# Designing an antibody Fv against E. coli YdiP

The target is the HTH araC/xylS-type domain of YdiP, an uncharacterized HTH-type transcriptional regulator from Escherichia coli.

Target sequence: KDILFYLNNNYREKITLEQLSKKFRASVSYICHEFTKEYRISPINYVIQRRMTEAKWSLTNTELSQAEISWRVGYENVDHFAKLFLRHVGCSPSDYRRQ

Starting heavy (HC) and light (LC) variable domains, each numbered sequentially: VH: QVQLQESGPGLVAPSQSLSITCTVSGFSVSSYNFNWVRQPPGKGLEWLGMIFNDGSATYNSALKSRLSISKDNSKSQVFLKMNSLHTDDTARYYCARTDDRQMPYWGQGTTVTVSS VL: DIVLTQSPASLSASVGETVTITCRASGNVGLYLAWYQQKQGKSPQLLVYYAGELEDGVPSRFSGSGSGTQYSLKINSLQPDDFGSYYCQHNDLRATFGGGTKLEIK

The predicted pose of the binder on its target:
């Protein structure tokens, strides 16, 4: 529960399992196992999903460029963002905005 | 080794345009974002803009109408252009690479004087 | 855009003293606050990122703290090499620097 709250409030930052292990005083293995057992998604995949949710909102509700949205949700490399968006959302960021 | 080096004209007349080149080595330009920052003599740092790895850019809103940032990935170069120069544009101009939303890598800067 | 106000604008201190420089933001900047050091005639160097994380190679006598709109950089046991100018920076979509603090030796 505390880990989920942390991820929801910090998804824009670089998140690693090592950071979580240190912050919550638990092994990487334990964190991954217990988080996945509780929420049925890994902590890292949860961060990706949260970032994609914010990206979708920004594409439809703001005039920000794809690069600006990528930056704001935690991806410095716009090409990487576009690939992840396509994988997780099913269409390109440009196509999503046109809908 | 990550290295950035600015080169510019040194002296430019008012109302003309400024062009500065940042030449980069030790990494791929296409994978990173780059900032331009200037510092007038005796004054603080002023952020000018950032070019994203896809070639789009965002700018300081007060200067946006006069600025253009571009790059050439094949030459490992990032470019700053500023139009309609004033004497107040006299400054040291830096390029800096973004890493984790911060600027840990800076060039040594190039001084541009805008004078008649 | 966020405005960053640094204080003091200049500061004189002796070697061995502890100094604190503050940075106040016009709005909540969260973790997106960095500190840079600029020695005379040199390029800025990153000291602190994410409000309190030290860049690699920065001595532990430097520390950053703060949240929301109030941030500080503390330098314990000042050394001669610590003299120069210090800038806070908000590092969201558009970057903004504070006005700077010049640290001079007494």
């Amino acid at each position: 529960k505390d880990i989920l709250f942390y991820l929801n409030n910090n998804y824009r930052e670089k998140i690693t399992l090592e950071q979580l292990s240190k912050k919550f005083r638990a092994s990487v293995s334990y964190i991954c196992h217990e988080f996945t057992k509780e929420y049925r998604i890994s902590p890292i995949n949860y961060v990706i999903q949260r970032r994609m949710t914010e990206a979708k909102w920004s594409l439809t509700n703001t005039e920000l460029s794809q690069a600006e949205i990528s930056w704001r949700v935690g991806y410095e490399n716009v090409d990487h963002f576009a690939k992840l968006f396509l994988r997780h959302v099913g269409c390109s960021p440009s196509d999503y905005r046109r809908q | 080794q990550v290295q950035l080096q600015e080169s510019g004209p040194g002296l430019v007349a008012p109302s003309q345009s400024l062009s500065i080149t940042c030449t980069v080595s030790g990494f791929s330009v296409s994978s990173y974002n780059f900032n331009w920052v200037r510092q007038p003599p005796g004054k603080g740092l002023e952020w000018l803009g950032m070019i994203f790895n896809d070639g789009s850019a965002t700018y300081n809103s007060a200067l946006k109408s006069r600025l253009s940032i571009s790059k050439d990935n094949s030459k490992s170069q990032v470019f700053l252009k500023m139009n309609s120069l004033h004497t107040d544009d006299t400054a040291r101009y830096y390029c800096a690479r973004t890493d984790d939303r911060q600027m840990p890598y800076w060039g040594q800067g190039t001084t541009v004087t805008v004078s008649s | 855009d966020i405005v960053l106000t640094q204080s003091p604008a200049s500061l004189s201190a002796s070697v061995g003293e502890t100094v604190t420089i503050t940075c106040r933001a016009s709005g909540n900047v969260g973790l997106y606050l960095a500190w840079y050091q600029q020695k005379q005639g040199k390029s800025p160097q990153l000291l602190v990122y994410y409000a309190g994380e030290l860049e690699d190679g920065v001595p532990s006598r430097f520390s950053g703290s703060g949240s929301g709109t109030q941030y500080s950089l503390k330098i314990n046991s000042l050394q001669p090499d610590d003299f120069g100018s210090y800038y806070c920076q908000h590092n969201d979509l558009r970057a903004t620097f504070g006005g700077g603090t010049k640290l001079e030796i007494k």

Every structure and binding effect here comes from computation, not measurement.

## 1. HC N53G/R101Q

Problem: With HC N53G/R101Q, is the binder predicted to hold the target more firmly?

Solution: No, less firmly. HC N53 in CDR-H2 hydrogen-bonds to target N77, D79 and the V78 backbone, while HC R101 in CDR-H3 rests on target W71 and bonds to nearby backbone. Shortening both gives no reliable pose, and either substitution could be responsible.

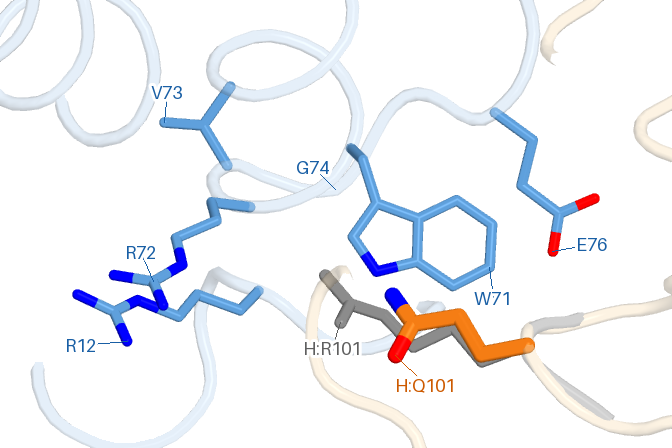
HC R101Q overlaid on the earlier pose near target W71, R72 and E76, with the old side chain gray, the new one orange and target residues blue. In every panel, a dashed line is a polar contact in that particular model; the text goes by what most predictions agree on, which may be fewer bonds.

## 2. HC S56G

Problem: What does HC S56G do to predicted binding?

Solution: It impairs it. This CDR-H2 serine only grazes target A67, so its contacts hardly explain why the variant has no dependable pose. Glycine may make the loop too flexible.

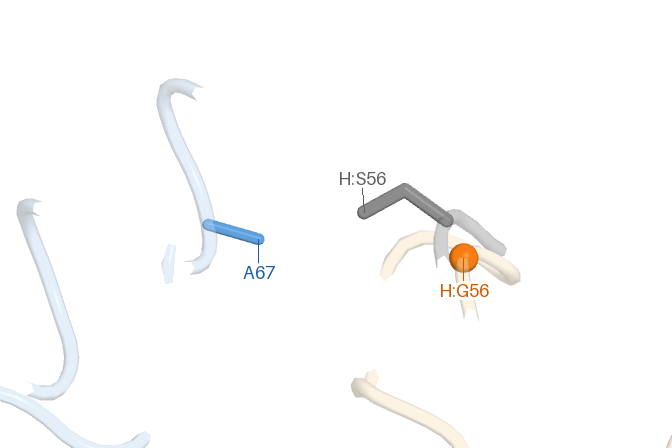
HC S56G beside target A67.

## 3. HC R101Q

Problem: Is HC R101Q alone predicted to be affinity-enhancing, affinity-reducing or neutral?

Solution: Affinity-reducing. Arginine lies against target W71 and hydrogen-bonds to the W71 and R72 backbone. Glutamine leaves the pose uncertain, suggesting that this spot needs a larger side chain offering both packing surface and polar reach.

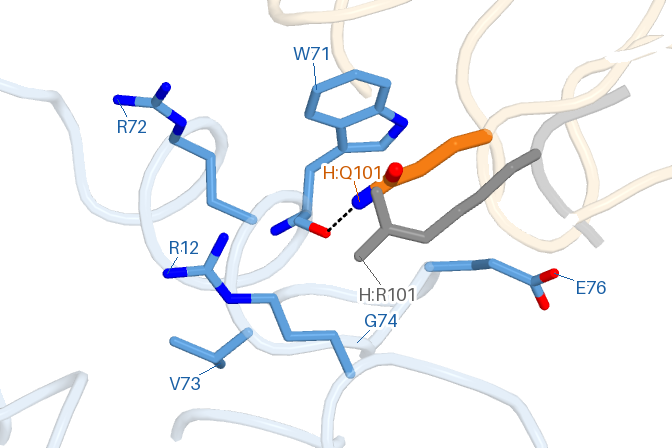
HC R101Q near target W71, R72 and E76.

## 4. HC D54Y/LC N91V

Problem: Would HC D54Y/LC N91V tighten the predicted hold?

Solution: No, it loosens it. HC D54 in CDR-H2 sits against target V78, and LC N91 in CDR-L3 brushes target W71. No convincing pose emerges. Tyrosine might crowd the target helix, but its effect cannot be separated from the valine's.

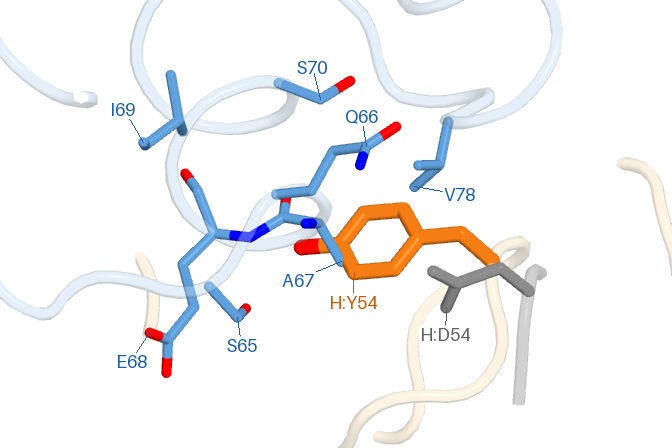
HC D54Y overlaid on the earlier pose near target S65, A67 and V78.

## 5. LC L31T/Y32R/E53D

Problem: How does LC L31T/Y32R/E53D affect modelled binding?

Solution: It enhances it, and the variant becomes the running best. In CDR-L1, LC Y32 hydrogen-bonds to target E13. Arginine instead forms a salt bridge with E13 and reaches the backbone of target R12 and R72. LC T31 touches E13 less than leucine does, and LC position 53 in CDR-L2 has no stable contact either way.

HC R101 also gains a salt bridge to target E13, while LC D92 loses a backbone bond to target W71. The new arginine plausibly suits this acidic residue and its neighboring carbonyls, though the three substitutions share the credit.

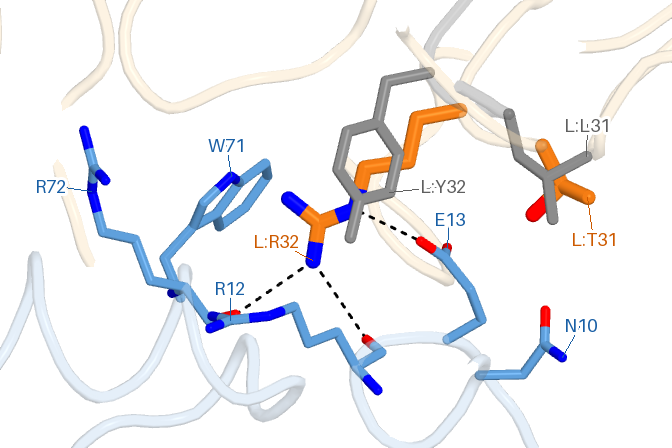
LC L31T/Y32R near target R12, E13 and R72.

## 6. HC M50V/LC Y50H

Problem: Is HC M50V/LC Y50H expected to raise affinity, lower it or leave it unchanged?

Solution: It lowers it sharply. In the running best, HC M50 in CDR-H2 leans on target W71, and LC Y50 in CDR-L2 on target K14. Both replacements are smaller and may leave gaps, and the complex cannot be placed reliably.

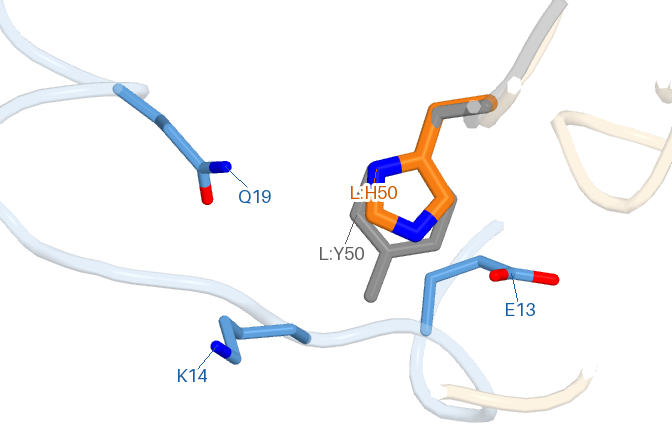
LC Y50H near target E13, K14 and Q19.

## 7. HC F52L/R101G/LC R32Y

Problem: Does HC F52L/R101G/LC R32Y give a firmer predicted grip?

Solution: No, a far weaker one. HC F52 in CDR-H2 covers target A67 and W71, and the two arginines bind target E13 and surrounding backbone. Removing the ring and both arginines probably strips away too much at once, leaving no trustworthy pose.

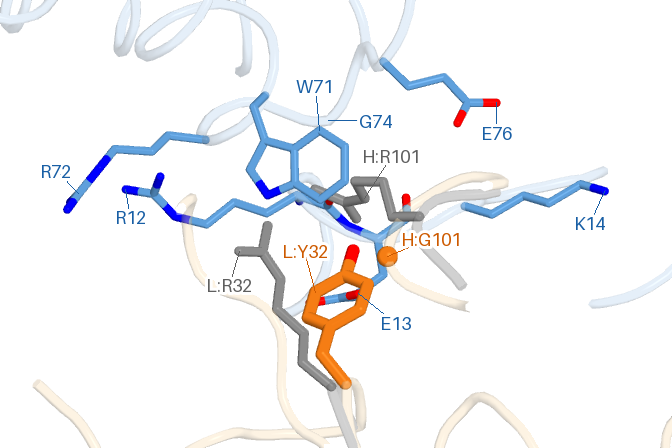
LC R32Y and HC R101G overlaid on the earlier pose near target R12, E13 and W71.

## 8. HC S31N/D99Y/LC L93K

Problem: What happens to predicted binding with HC S31N/D99Y/LC L93K?

Solution: It is greatly impaired. HC S31 in CDR-H1 skims target N77, HC D99 in CDR-H3 sits near the like-charged target E76, and LC L93 in CDR-L3 nestles against target E68, W71 and R72. Lysine may fit poorly beside R72, but with three substitutions and no settled pose, the cause remains open.

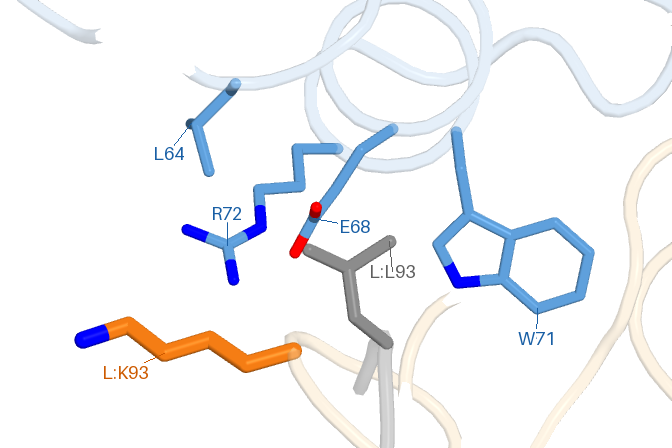
LC L93K among target L64, E68, W71 and R72.

## 9. HC M50Y/F52Y

Problem: Does HC M50Y/F52Y come out as affinity-enhancing, affinity-reducing or neutral in prediction?

Solution: Affinity-reducing. Both original side chains press nonpolar surfaces against target W71. Two tyrosines add bulk and hydroxyl groups that this patch may not accommodate, and the pose becomes uncertain.

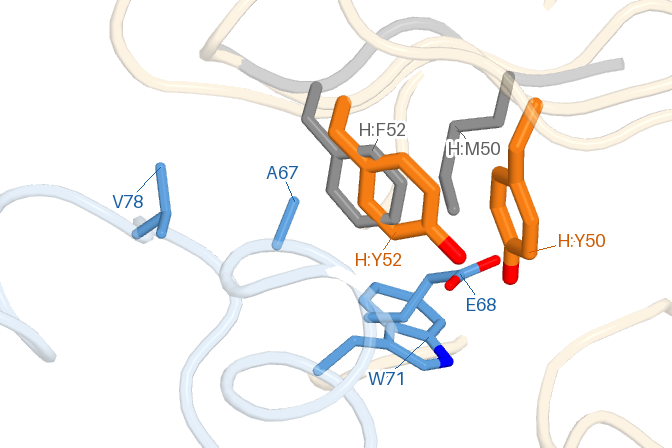
HC M50Y/F52Y near target A67, E68 and W71.

## 10. HC S56N/LC R32V/Y50E

Problem: With HC S56N/LC R32V/Y50E, is the binder expected to hold on more firmly?

Solution: No, less firmly. LC V32 still touches target E13 but lacks arginine's salt bridge and backbone hydrogen bonds. LC E50 only grazes target K14, where tyrosine packs, so an opposite charge seems insufficient there. HC N56 remains peripheral. The thinner LC contacts are a likely explanation, although HC T98 also loses its packing on target W71.

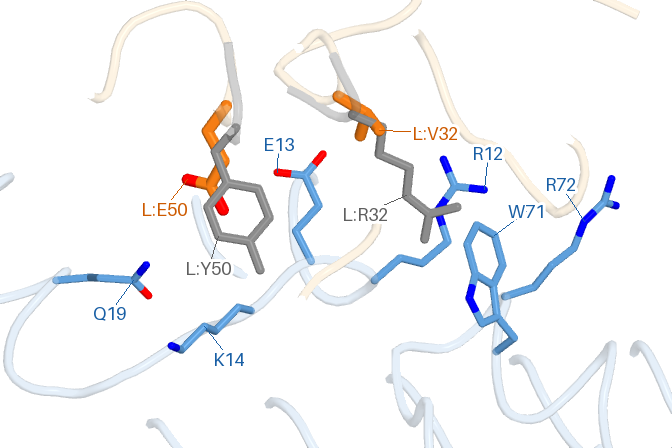
LC R32V/Y50E near target R12, E13, K14 and R72.

## 11. HC T58D/LC N91I

Problem: What does HC T58D/LC N91I do to computed binding?

Solution: It impairs it severely, with no credible pose. HC T58 in CDR-H2 touches target E68, so aspartate could bring charge repulsion. LC N91 makes a backbone hydrogen bond to target W71, which a bulky isoleucine might disturb. Either could account for the drop.

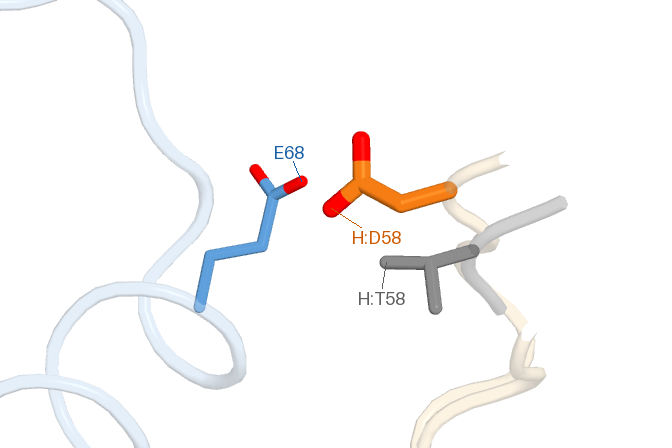
HC T58D beside target E68.

## 12. HC N33R/F52L

Problem: Is HC N33R/F52L predicted to strengthen affinity, weaken it or be neutral?

Solution: It weakens it greatly. HC N33 in CDR-H1 hydrogen-bonds to the target E76 backbone, and HC F52 covers target A67 and W71. Arginine may be too long here, and leucine offers less flat surface. The pose is unresolved, and neither substitution is isolated.

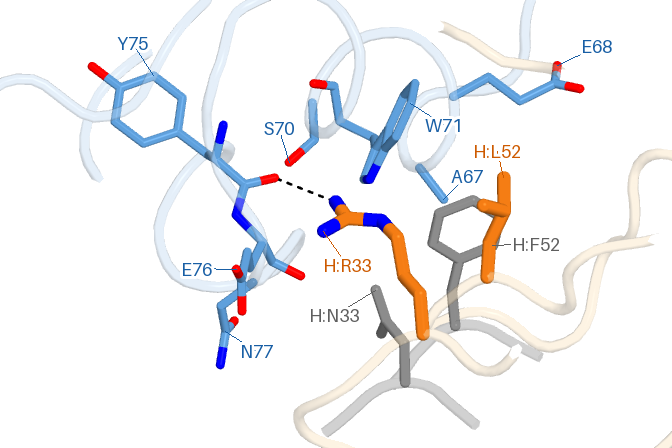
HC N33R/F52L near target A67, W71 and E76.

## 13. HC T58R/D100Q

Problem: Would HC T58R/D100Q make the modelled hold firmer?

Solution: No, weaker. HC R58 adds a salt bridge to target E68. In CDR-H3, HC Q100 bonds to the target G74 backbone, but gives up aspartate's contact with target K14 and its backbone bond to E76. HC N33 and N53 also lose bonds to the target E76 and V78 backbone, respectively. These losses may outweigh the new contacts.

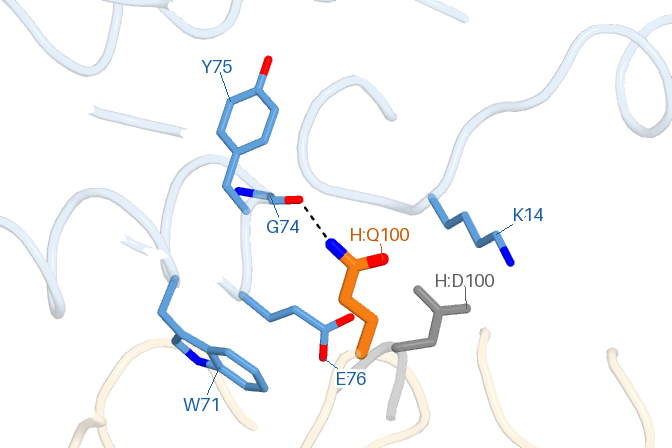
HC D100Q near target K14, G74 and E76.

## 14. HC N53Q

Problem: How does HC N53Q change predicted binding?

Solution: It enhances it, giving a new running best. Glutamine keeps the hydrogen bond to the target V78 backbone and trades contacts with N77 for packing on V78. Its extra methylene appears to let CDR-H2 settle differently: HC F52 regains contact with target E68, and HC D54 bonds to target S65. HC N33 shifts from target E76 to W71, and HC R101 loses its salt bridge.

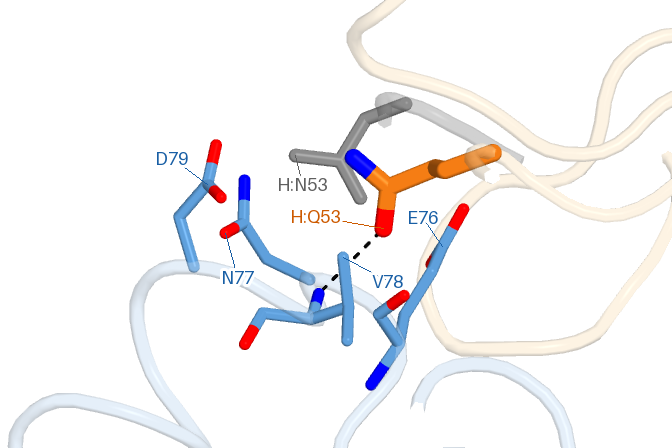
HC N53Q near target N77, V78 and D79.

## 15. HC T98S

Problem: Is HC T98S computed to be affinity-enhancing, affinity-reducing or neutral?

Solution: Affinity-reducing. In CDR-H3, threonine both touches target W71 and hydrogen-bonds to target E76. Serine keeps only the W71 contact, suggesting that threonine's methyl group helps orient the hydroxyl.

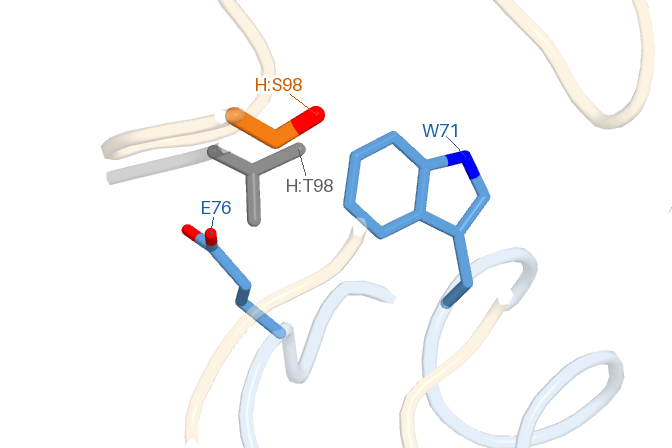
HC T98S with target W71 and E76.

## 16. HC R101Y/LC N91T

Problem: With HC R101Y/LC N91T, is a firmer hold predicted?

Solution: Yes, and both substitutions join the running best. Arginine bonds to the backbone of target R12, W71 and E76. Tyrosine drops R12 but bonds to the W71, G74, Y75 and E76 backbone, while packing against W71, G74 and E76. LC T91, like asparagine, only brushes target W71, and LC R32 loses its salt bridge.

The contacts point to tyrosine, though it is not tested alone. A broad side chain with a polar tip seems to matter more here than positive charge.

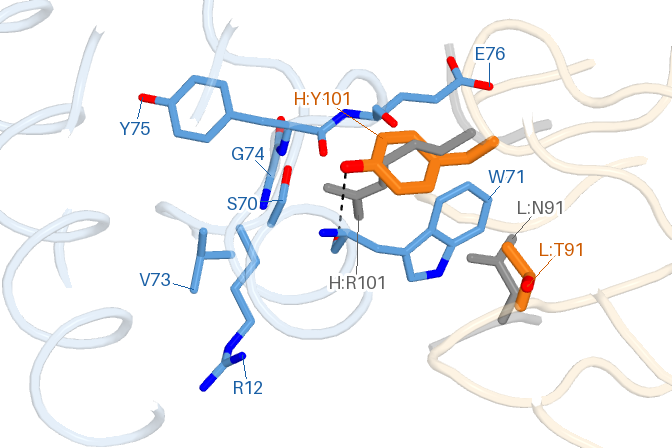
HC R101Y and LC N91T near target W71, G74, Y75 and E76.

## 17. HC D99L/D100N

Problem: What does HC D99L/D100N do to expected binding?

Solution: It enhances it, and the variant becomes the running best. Both CDR-H3 aspartates bond to target E76 through their backbone while holding negative charge close to it. Leucine and asparagine keep those bonds, so the gain probably reflects relief from repulsion. Their separate contributions are unknown.

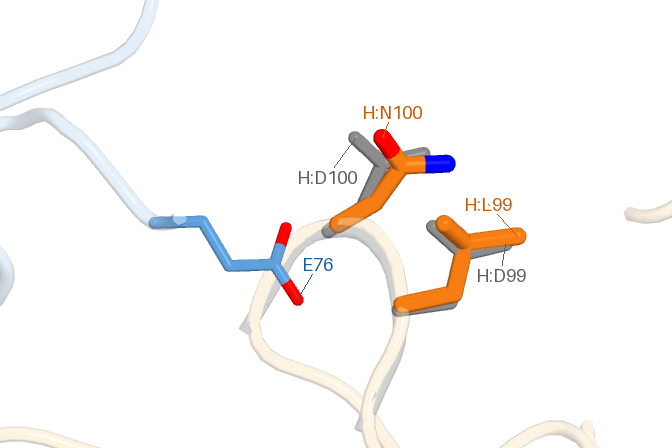
HC D99L/D100N beside target E76.

## What this target wants from a binder

The best design overall carries HC N53Q/D99L/D100N/R101Y and LC L31T/Y32R/E53D/N91T. It is predicted to bind far better than the start, with moderate confidence in the interface.

Final sequences: VH: QVQLQESGPGLVAPSQSLSITCTVSGFSVSSYNFNWVRQPPGKGLEWLGMIFQDGSATYNSALKSRLSISKDNSKSQVFLKMNSLHTDDTARYYCARTLNYQMPYWGQGTTVTVSS VL: DIVLTQSPASLSASVGETVTITCRASGNVGTRLAWYQQKQGKSPQLLVYYAGDLEDGVPSRFSGSGSGTQYSLKINSLQPDDFGSYYCQHTDLRATFGGGTKLEIK

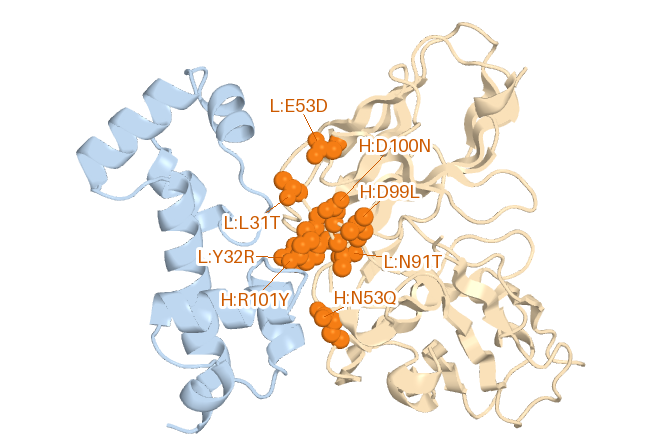
The final complex, with the target pale blue, the binder pale orange and side chains that differ from the start as orange spheres.

The predictions favor close packing around target W71, supplied by HC N33, M50, F52, T98 and Y101, with LC T91 alongside and LC L93 against the same helix. HC position 101 suits a large side chain that can also hydrogen-bond. Around target E76, they favor threonine at HC 98 and uncharged residues at HC 99 and 100 that preserve the backbone bonds.

At the edges, they favor glutamine at HC 53 against target V78, serine at HC 56, arginine at LC 32 reaching the target backbone, and tyrosine at LC 50 on target K14. LC T31 bonds to target E13, and LC D53 ultimately pairs with K14.

The predictions argue against shrinking HC 98 or 101, putting glycine at HC 56, and crowding target E76 with acids. Replacing HC M50 or F52 also fares poorly, though always in combination with other substitutions. Finally, a new salt bridge appears to be a poor trade when it comes at the cost of backbone hydrogen bonds.